# Fitting a helical minibinder to a DUF2789 surface

A tryptophan stood out on the target, a DUF2789 domain-containing protein. Together with a phenylalanine and a leucine, it offered nonpolar surface within a mostly helical site rich in acidic side chains. All structures and binding outcomes described here came from computation, and none was measured.

Target sequence: MEQPVHHFSELFEQLGLPSDSESIERFIQRNSPLPEEMALADAPCWNEGQAEFLREAVEADADWAEVVDHLDASMHKTG

Starting binder, 77 residues: SEEAMLQAQAAELERMVDEIQNDPNFANFSKKLKATHAFLKQVVARLKAGGQSPSQRRMTIKVVRRLLEKLLAKAAQ

The two are predicted to dock like this:
């Protein structure tokens, strides 16, 4: 597995959320698994601004799209 | 310099945040649009405060500009 916490830390910081590795792990555990049909940005854990940022990041930049896709996979993982 | 460029871009985004808020049509924004504006205002404040890497700031500026441009277009309608 890549080092998703480092990439995730940049994303979480921009979302205005605690961005240390422990906080990110807790967030993912607390809010996963998402229903199979639910897009990441539609998840109830985001406020509206966070959701819009996630949607736009995928469109605006391939590097952000990769990070968002990794988070999407992490939150749909059965654990 | 890159730092001067990133600071100038952050200042531009702040002017866009203010322009949207001061537009007479802002009062007619939906709750979702107002929440998006408030979130972007916080993101711009962090960009101006510094401390983030140049790479992170460049990526964030790109996303924020696109969202602010969409809000400005809504305000013009």
């Amino acid at each position: 597995m890549e080092q998703p916490v480092h990439h995730f830390s940049e994303l979480f910081e921009q979302l205005g959320l605690p961005s240390d590795s422990e906080s990110i792990e807790r967030f993912i555990q607390r809010n996963s698994p998402l229903p199979e049909e639910m897009a990441l940005a539609d998840a109830p854990c985001w406020n509206e601004g966070q959701a819009e940022f996630l949607r736009e990041a995928v469109e605006a930049d391939a590097d952000w799209a990769e990070v968002v896709d990794h988070l999407d996979a992490s939150m749909h993982k059965t654990g | 310099s890159e730092e001067a460029m990133l600071q100038a871009q952050a200042a531009e985004l702040e002017r866009m945040v203010d322009e949207i808020q001061n537009d007479p049509n802002f009062a007619n924004f939906s709750k979702k649009l107002k929440a998006t504006h408030a979130f972007l205002k916080q993101v711009v404040a962090r960009l101006k405060a510094g401390g983030q890497s140049p790479s992170q700031r460049r990526m964030t500026i790109k996303v924020v500009r696109r969202l602010l441009e969409k809000l400005l277009a809504k305000a013009a309608q």

In the starting model, binder helix 2 laid F39 against target L15, G49, Q50 and F53. Helix 3 placed M59 on target W64, set V63 on target F53, E56 and A57, and hydrogen-bonded through T60 to target Q14. Binder K62, R66 and K70 formed salt bridges with the surrounding acids.

## The paired faces of helices 2 and 3

The first variant combined F39V in helix 2 with V63M and L67F in helix 3, and the predicted loss was large. The original side chains had covered a stretch of target running from L15 across F53 to E56. The variant could not be placed reliably, so its new contacts were unknown. Shrinking one side chain while enlarging two may have spoiled the fit.

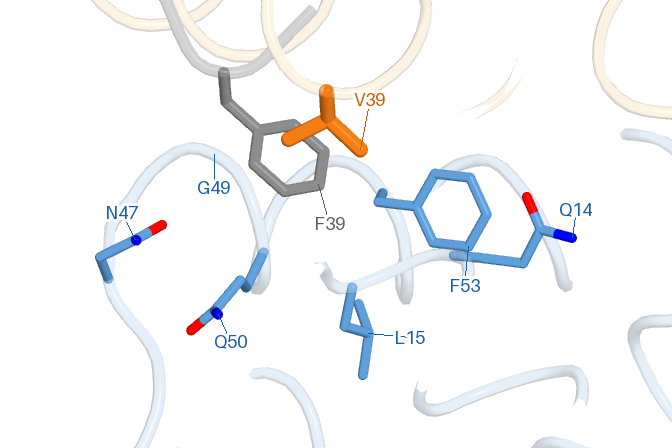
F39V is shown near target L15, G49, Q50 and F53, with the old side chain gray, the new one orange and target residues blue. In every panel, a dashed line is a polar contact in that particular model; some don't hold up in repeat predictions, and the text doesn't count them.

With T60E and K70N, both in helix 3, the modelled interaction got much weaker. Binder T60 had hydrogen-bonded to target Q14, and K70 had paired with target E56. No trustworthy arrangement emerged, but adding an acid and removing a base plausibly suited this acidic surface poorly.

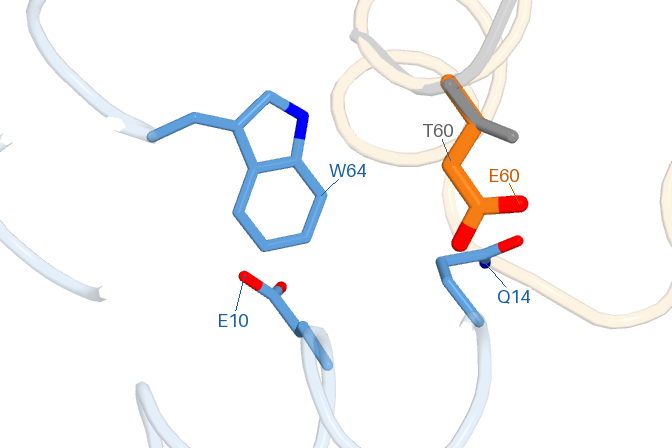
T60E is shown near target E10, Q14 and W64, with the variant laid onto the earlier design's pose.

Pairing F39Y with L67F was expected to hurt greatly. Again the binder's position was uncertain. The tyrosine hydroxyl may have lacked room near target L15 and F53, or the new ring at binder position 67 may have crowded target E56.

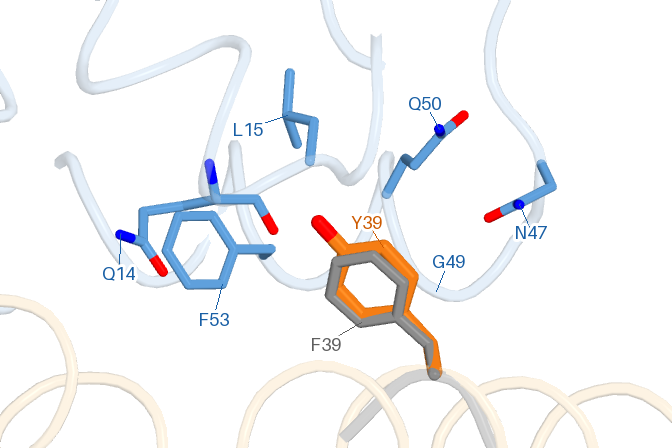
F39Y is overlaid on the earlier design's pose beside target L15, G49, Q50 and F53.

V43N in helix 2, Q52E in a loop and L67I in helix 3 together gave a large predicted loss. The new glutamate hydrogen-bonded to target Q14, which the glutamine had only grazed, and I67 reached target E52 and F53 as well as E56. Position 43 stayed marginal. However, binder R46 and Q56 lost their hydrogen bonds to the target, and T36 left target E52. Asparagine, a poor helix former, may have disturbed helix 2.

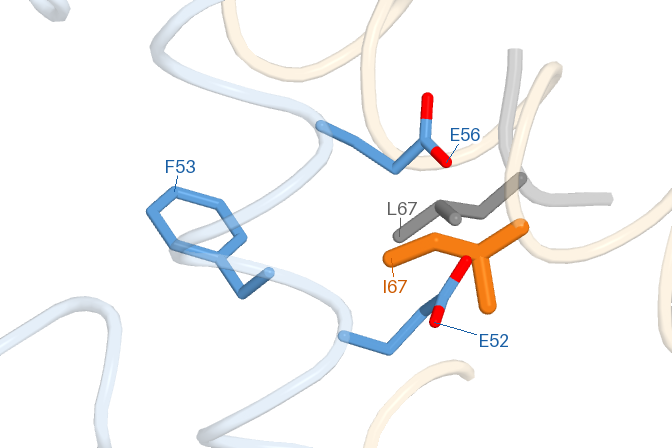
L67I is shown beside target E52, F53 and E56.

A variant carrying A35N and V43N, both in helix 2, was predicted to bind much more weakly. Binder A35 had brushed target E48 and G49, whereas N35 held no lasting contact, and position 43 still only grazed target Q14. Binder T36, Q56 and T60 each lost a contact. Two asparagines may have unsettled the helix, although neither was tested alone.

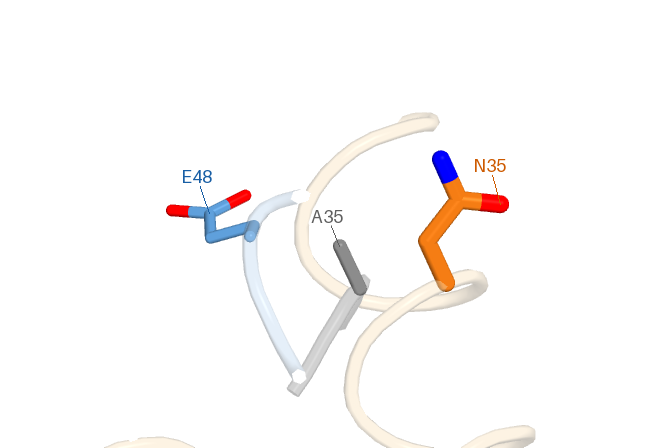
A35N is shown with target E48.

A35S alone left the modelled interaction about the same. Serine skimmed target E48 much as alanine had, suggesting that a small side chain was tolerated at this edge. Binder Q56 lost its hydrogen bond to target E13 here too, so that bond probably mattered little.

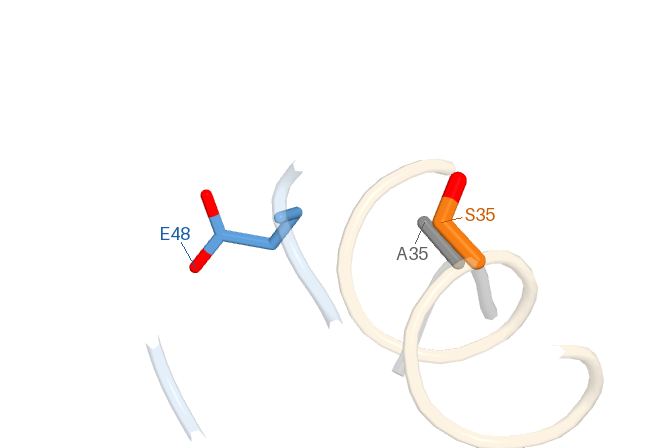
A35S is shown with target E48.

## The patch around target L15 and G49

The single swap F39I brought a predicted loss. Isoleucine kept contact with target L15 and G49 but no longer reached Q50 or F53, and a new salt bridge from binder K32 to target E52 did not compensate. Hydrophobicity alone seemed insufficient without the ring's reach and flat face.

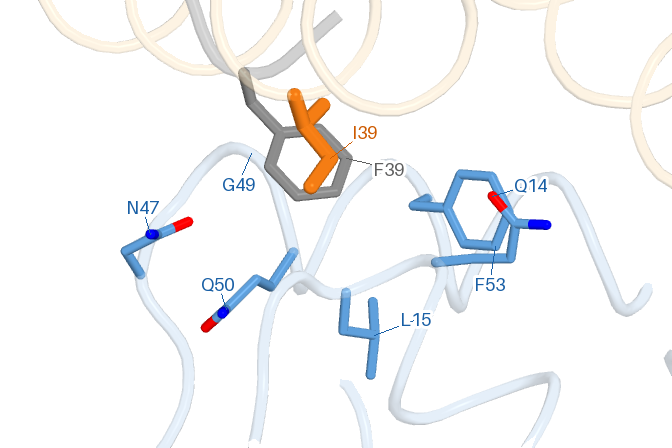
F39I is shown among target L15, G49, Q50 and F53.

F39Q made the modelled interaction far weaker. Glutamine also touched L15 and G49 while giving up Q50 and F53, and it added a hydrogen bond to the backbone of target Q14. That bond probably could not repay the cost of putting a polar amide where a nonpolar ring had been. The starting sequence remained the best design so far.

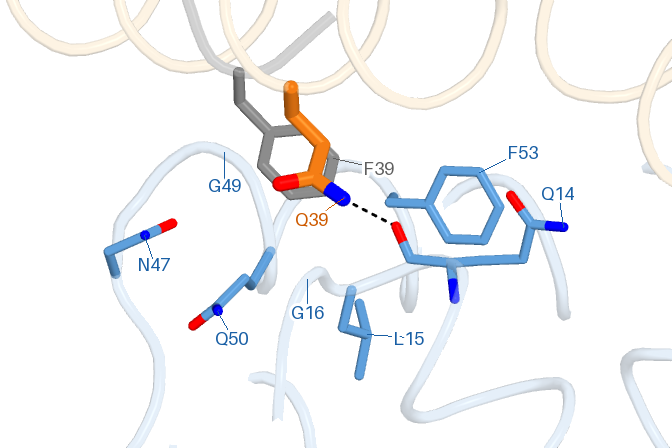
F39Q is shown near target Q14, L15, G49 and F53.

## The flanks at target W64 and E52

Q56I, in helix 3, produced a predicted gain. Glutamine had rested on target E10 and hydrogen-bonded to E13. Isoleucine kept the E10 contact and exchanged the bond for packing against target W64. Covering part of the indole was probably worth more than a polar bond competing with water. The swap was carried forward.

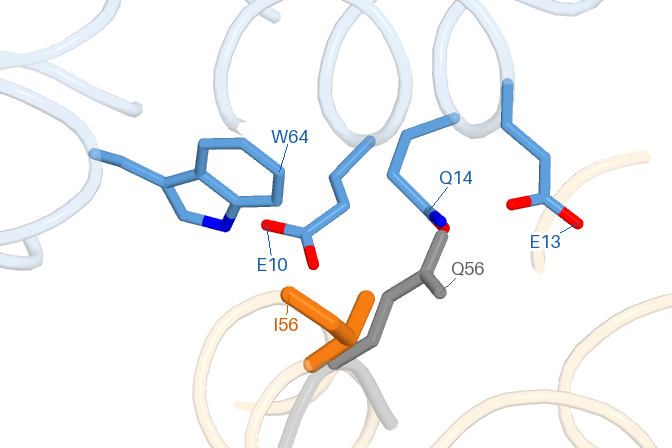
Q56I is shown with target E10, E13, Q14 and W64.

Adding T36I in helix 2 and L67I in helix 3 was expected to help. Binder position 36 now touched target E48 as well as E52, and position 67 touched target E52 as well as E56. Glutamate has a nonpolar stem beneath its charged tip, and the isoleucines may have exploited it. Both swaps were kept, with their separate shares unknown. The earlier loss involving L67I therefore seemed more likely to reflect its companions.

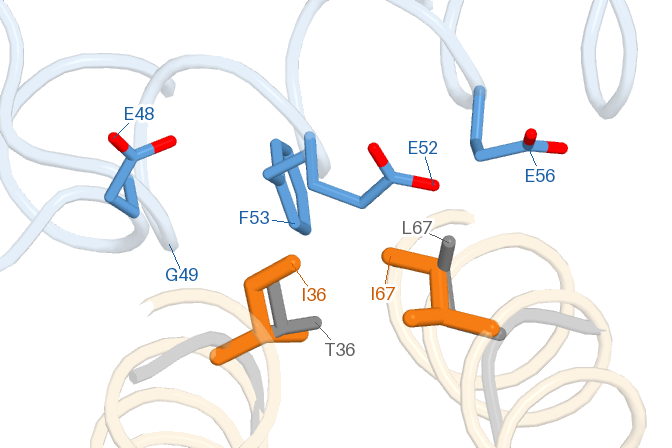
L67I and T36I are shown beside target E48, E52, F53 and E56.

## The binder loops and the rim at target E13 and Q14

With the loop swaps D23H, G51K and Q52D, the binder was predicted to bind more tightly. Positions 23 and 51 had no persistent target contact before or after. Binder D52 turned a glancing contact into a hydrogen bond with target Q14, despite lying near the like charge of target E13. Binder R46 traded its bond to the Q14 backbone for a salt bridge with E13, and K70 gained one with target E52. These contacts, or the more positive net charge, could explain the gain. All three swaps joined the best design so far.

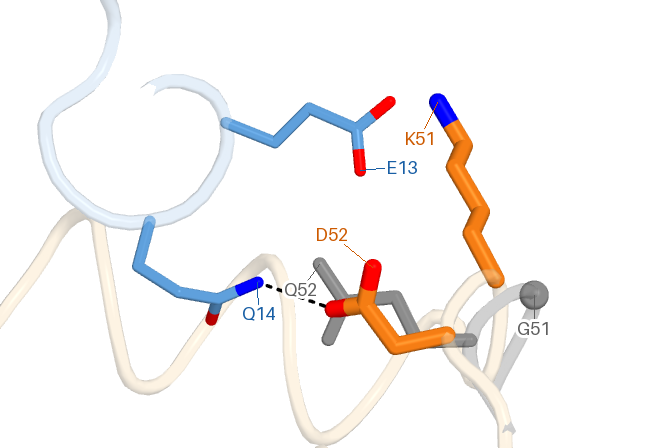
Q52D and G51K are shown near target E13 and Q14.

The modelled interaction got weaker with H37V, D52E and I56V. Position 37, in helix 2, made no stable target contact in either form, and the longer loop acid kept the bond to target Q14. Valine retained target E10 but lost W64, while the newly gained salt bridges of binder R46 and K70 disappeared. Valine's shorter reach was one plausible cause.

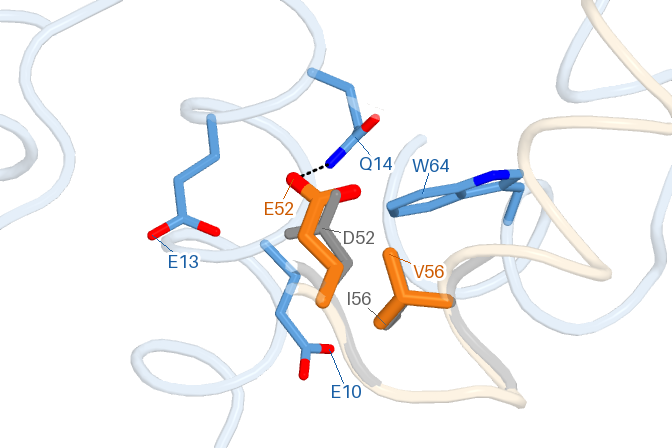
I56V and D52E are shown with target E10, E13, Q14 and W64.

Combining I36R, D52L and I56W led to a large predicted loss. Binder R36 added salt bridges to target E48 and E52 but sat near the positive target R55. Binder L52 lay against E13 and Q14 without aspartate's hydrogen bond, and W56 extended to target V67. Binder T60 also lost its bond to Q14, and R46 its bridge to E13. The added contacts apparently could not replace this polar network.

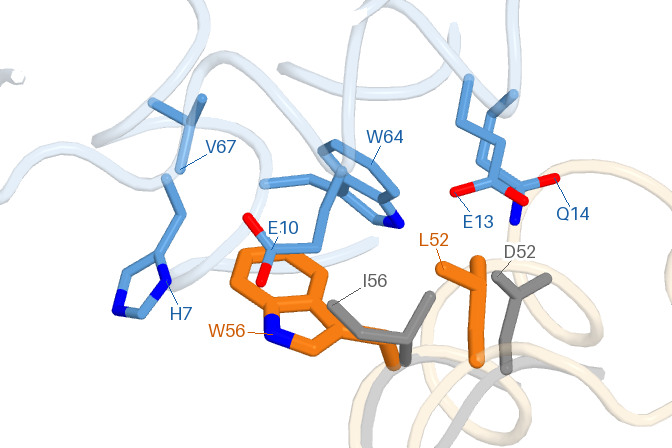
I56W and D52L are shown near target E10, E13, Q14, W64 and V67.

R46S in helix 2, with T60V and R66N in helix 3, was expected to hurt badly. Serine lost the salt bridge to target E13, and asparagine reduced the one with target E56 to a hydrogen bond. Valine still touched target Q14 but lacked the hydroxyl through which T60 had by then bonded to both Q14 and W64. The missing charges and the missing hydroxyl could each have contributed.

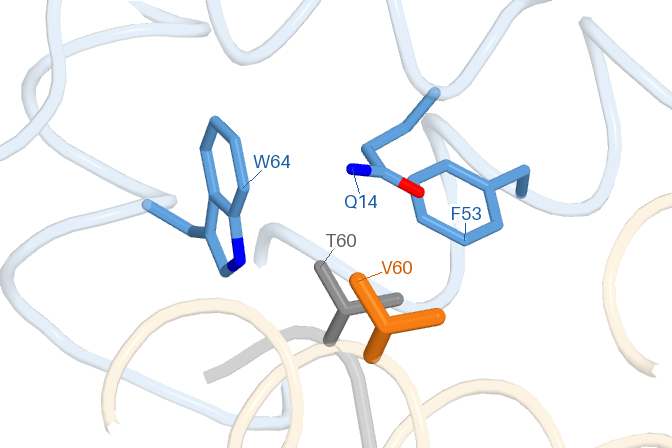
T60V is shown among target Q14, F53 and W64.

On its own, R46P weakened the predicted binding. The salt bridge to target E13 vanished, and proline made no steady contact in its place. This suggested a useful role for the arginine, although proline may also have distorted helix 2.

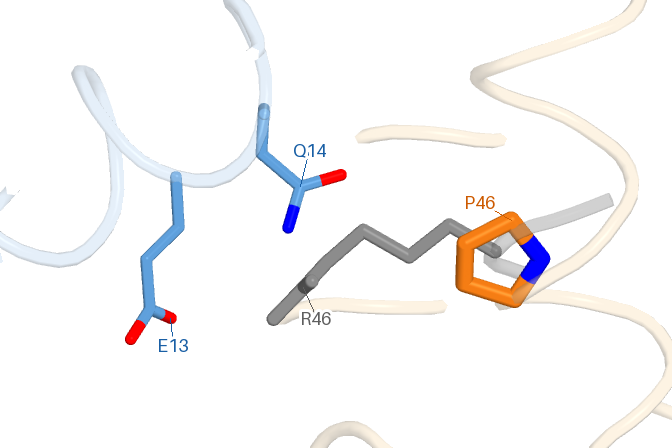
R46P is shown near target E13 and Q14.

## Helix 3 against target W64 and F53

I56W alone caused a large predicted loss. Tryptophan kept isoleucine's contacts with target E10 and W64 and added target H7 and V67, yet binder T60 lost its hydrogen bond to Q14. That bond broke in both variants containing W56, suggesting that the bulky ring disturbed the fit one helical turn away.

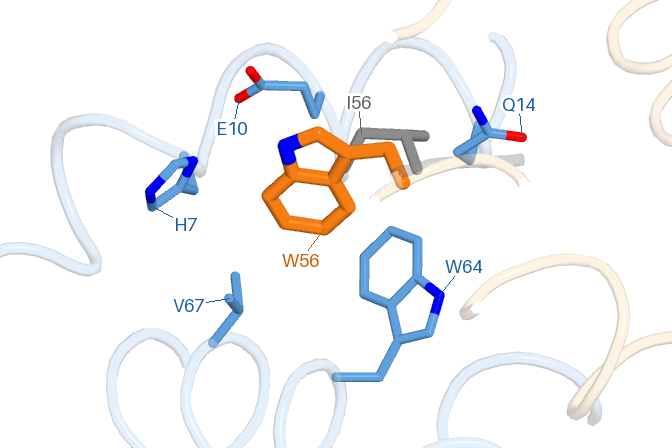
I56W is shown with target H7, E10, Q14, W64 and V67.

The V63I variant was predicted to bind more weakly. Isoleucine still met target F53, E56 and A57, but touched W64 instead of A60. Binder T60 lost its bond to W64, and K70 its bridge to target E52. Even one extra carbon may have been too much at this central position.

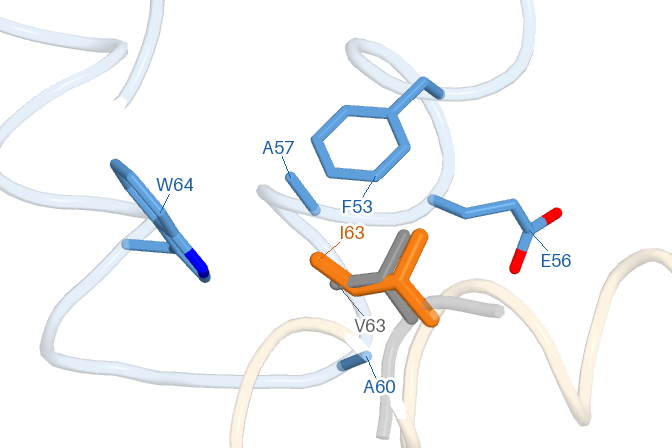
V63I is shown among target F53, E56, A57, A60 and W64.

## The whole interface

The best design overall carried D23H, T36I, G51K, Q52D, Q56I and L67I. It was predicted to bind far more tightly than the start, and its interface was modelled with confidence.

Final sequence: SEEAMLQAQAAELERMVDEIQNHPNFANFSKKLKAIHAFLKQVVARLKAGKDSPSIRRMTIKVVRRILEKLLAKAAQ

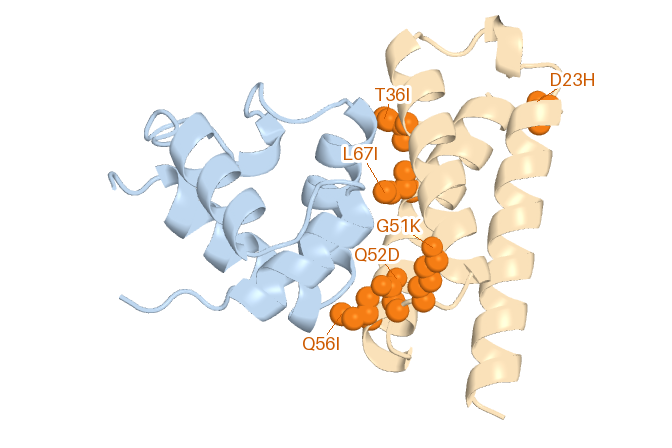
The final complex is shown with the target pale blue, the binder pale orange and the side chains that differ from the start as orange spheres.

The predictions favored nonpolar side chains of closely matched size. On the binder, this meant phenylalanine at 39 to span target L15 and F53, valine at 63 against target F53 and A57, and isoleucine at 56 against target W64. Isoleucines at 36 and 67 were favored as a pair along the target's glutamates.

Around that core, the preferred design had a hydroxyl at 60 and an aspartate at 52 bonding to target Q14, with basic side chains at 46, 62, 66 and 70 facing target acids. Most of this polar evidence came from combined swaps, and position 62 was never varied. The predictions argued against smaller or polar replacements at 39, extra bulk at 56 or 63, asparagine or proline at the tested sites in helix 2, and combinations that stripped positive charge or broke the bond between binder T60 and target Q14.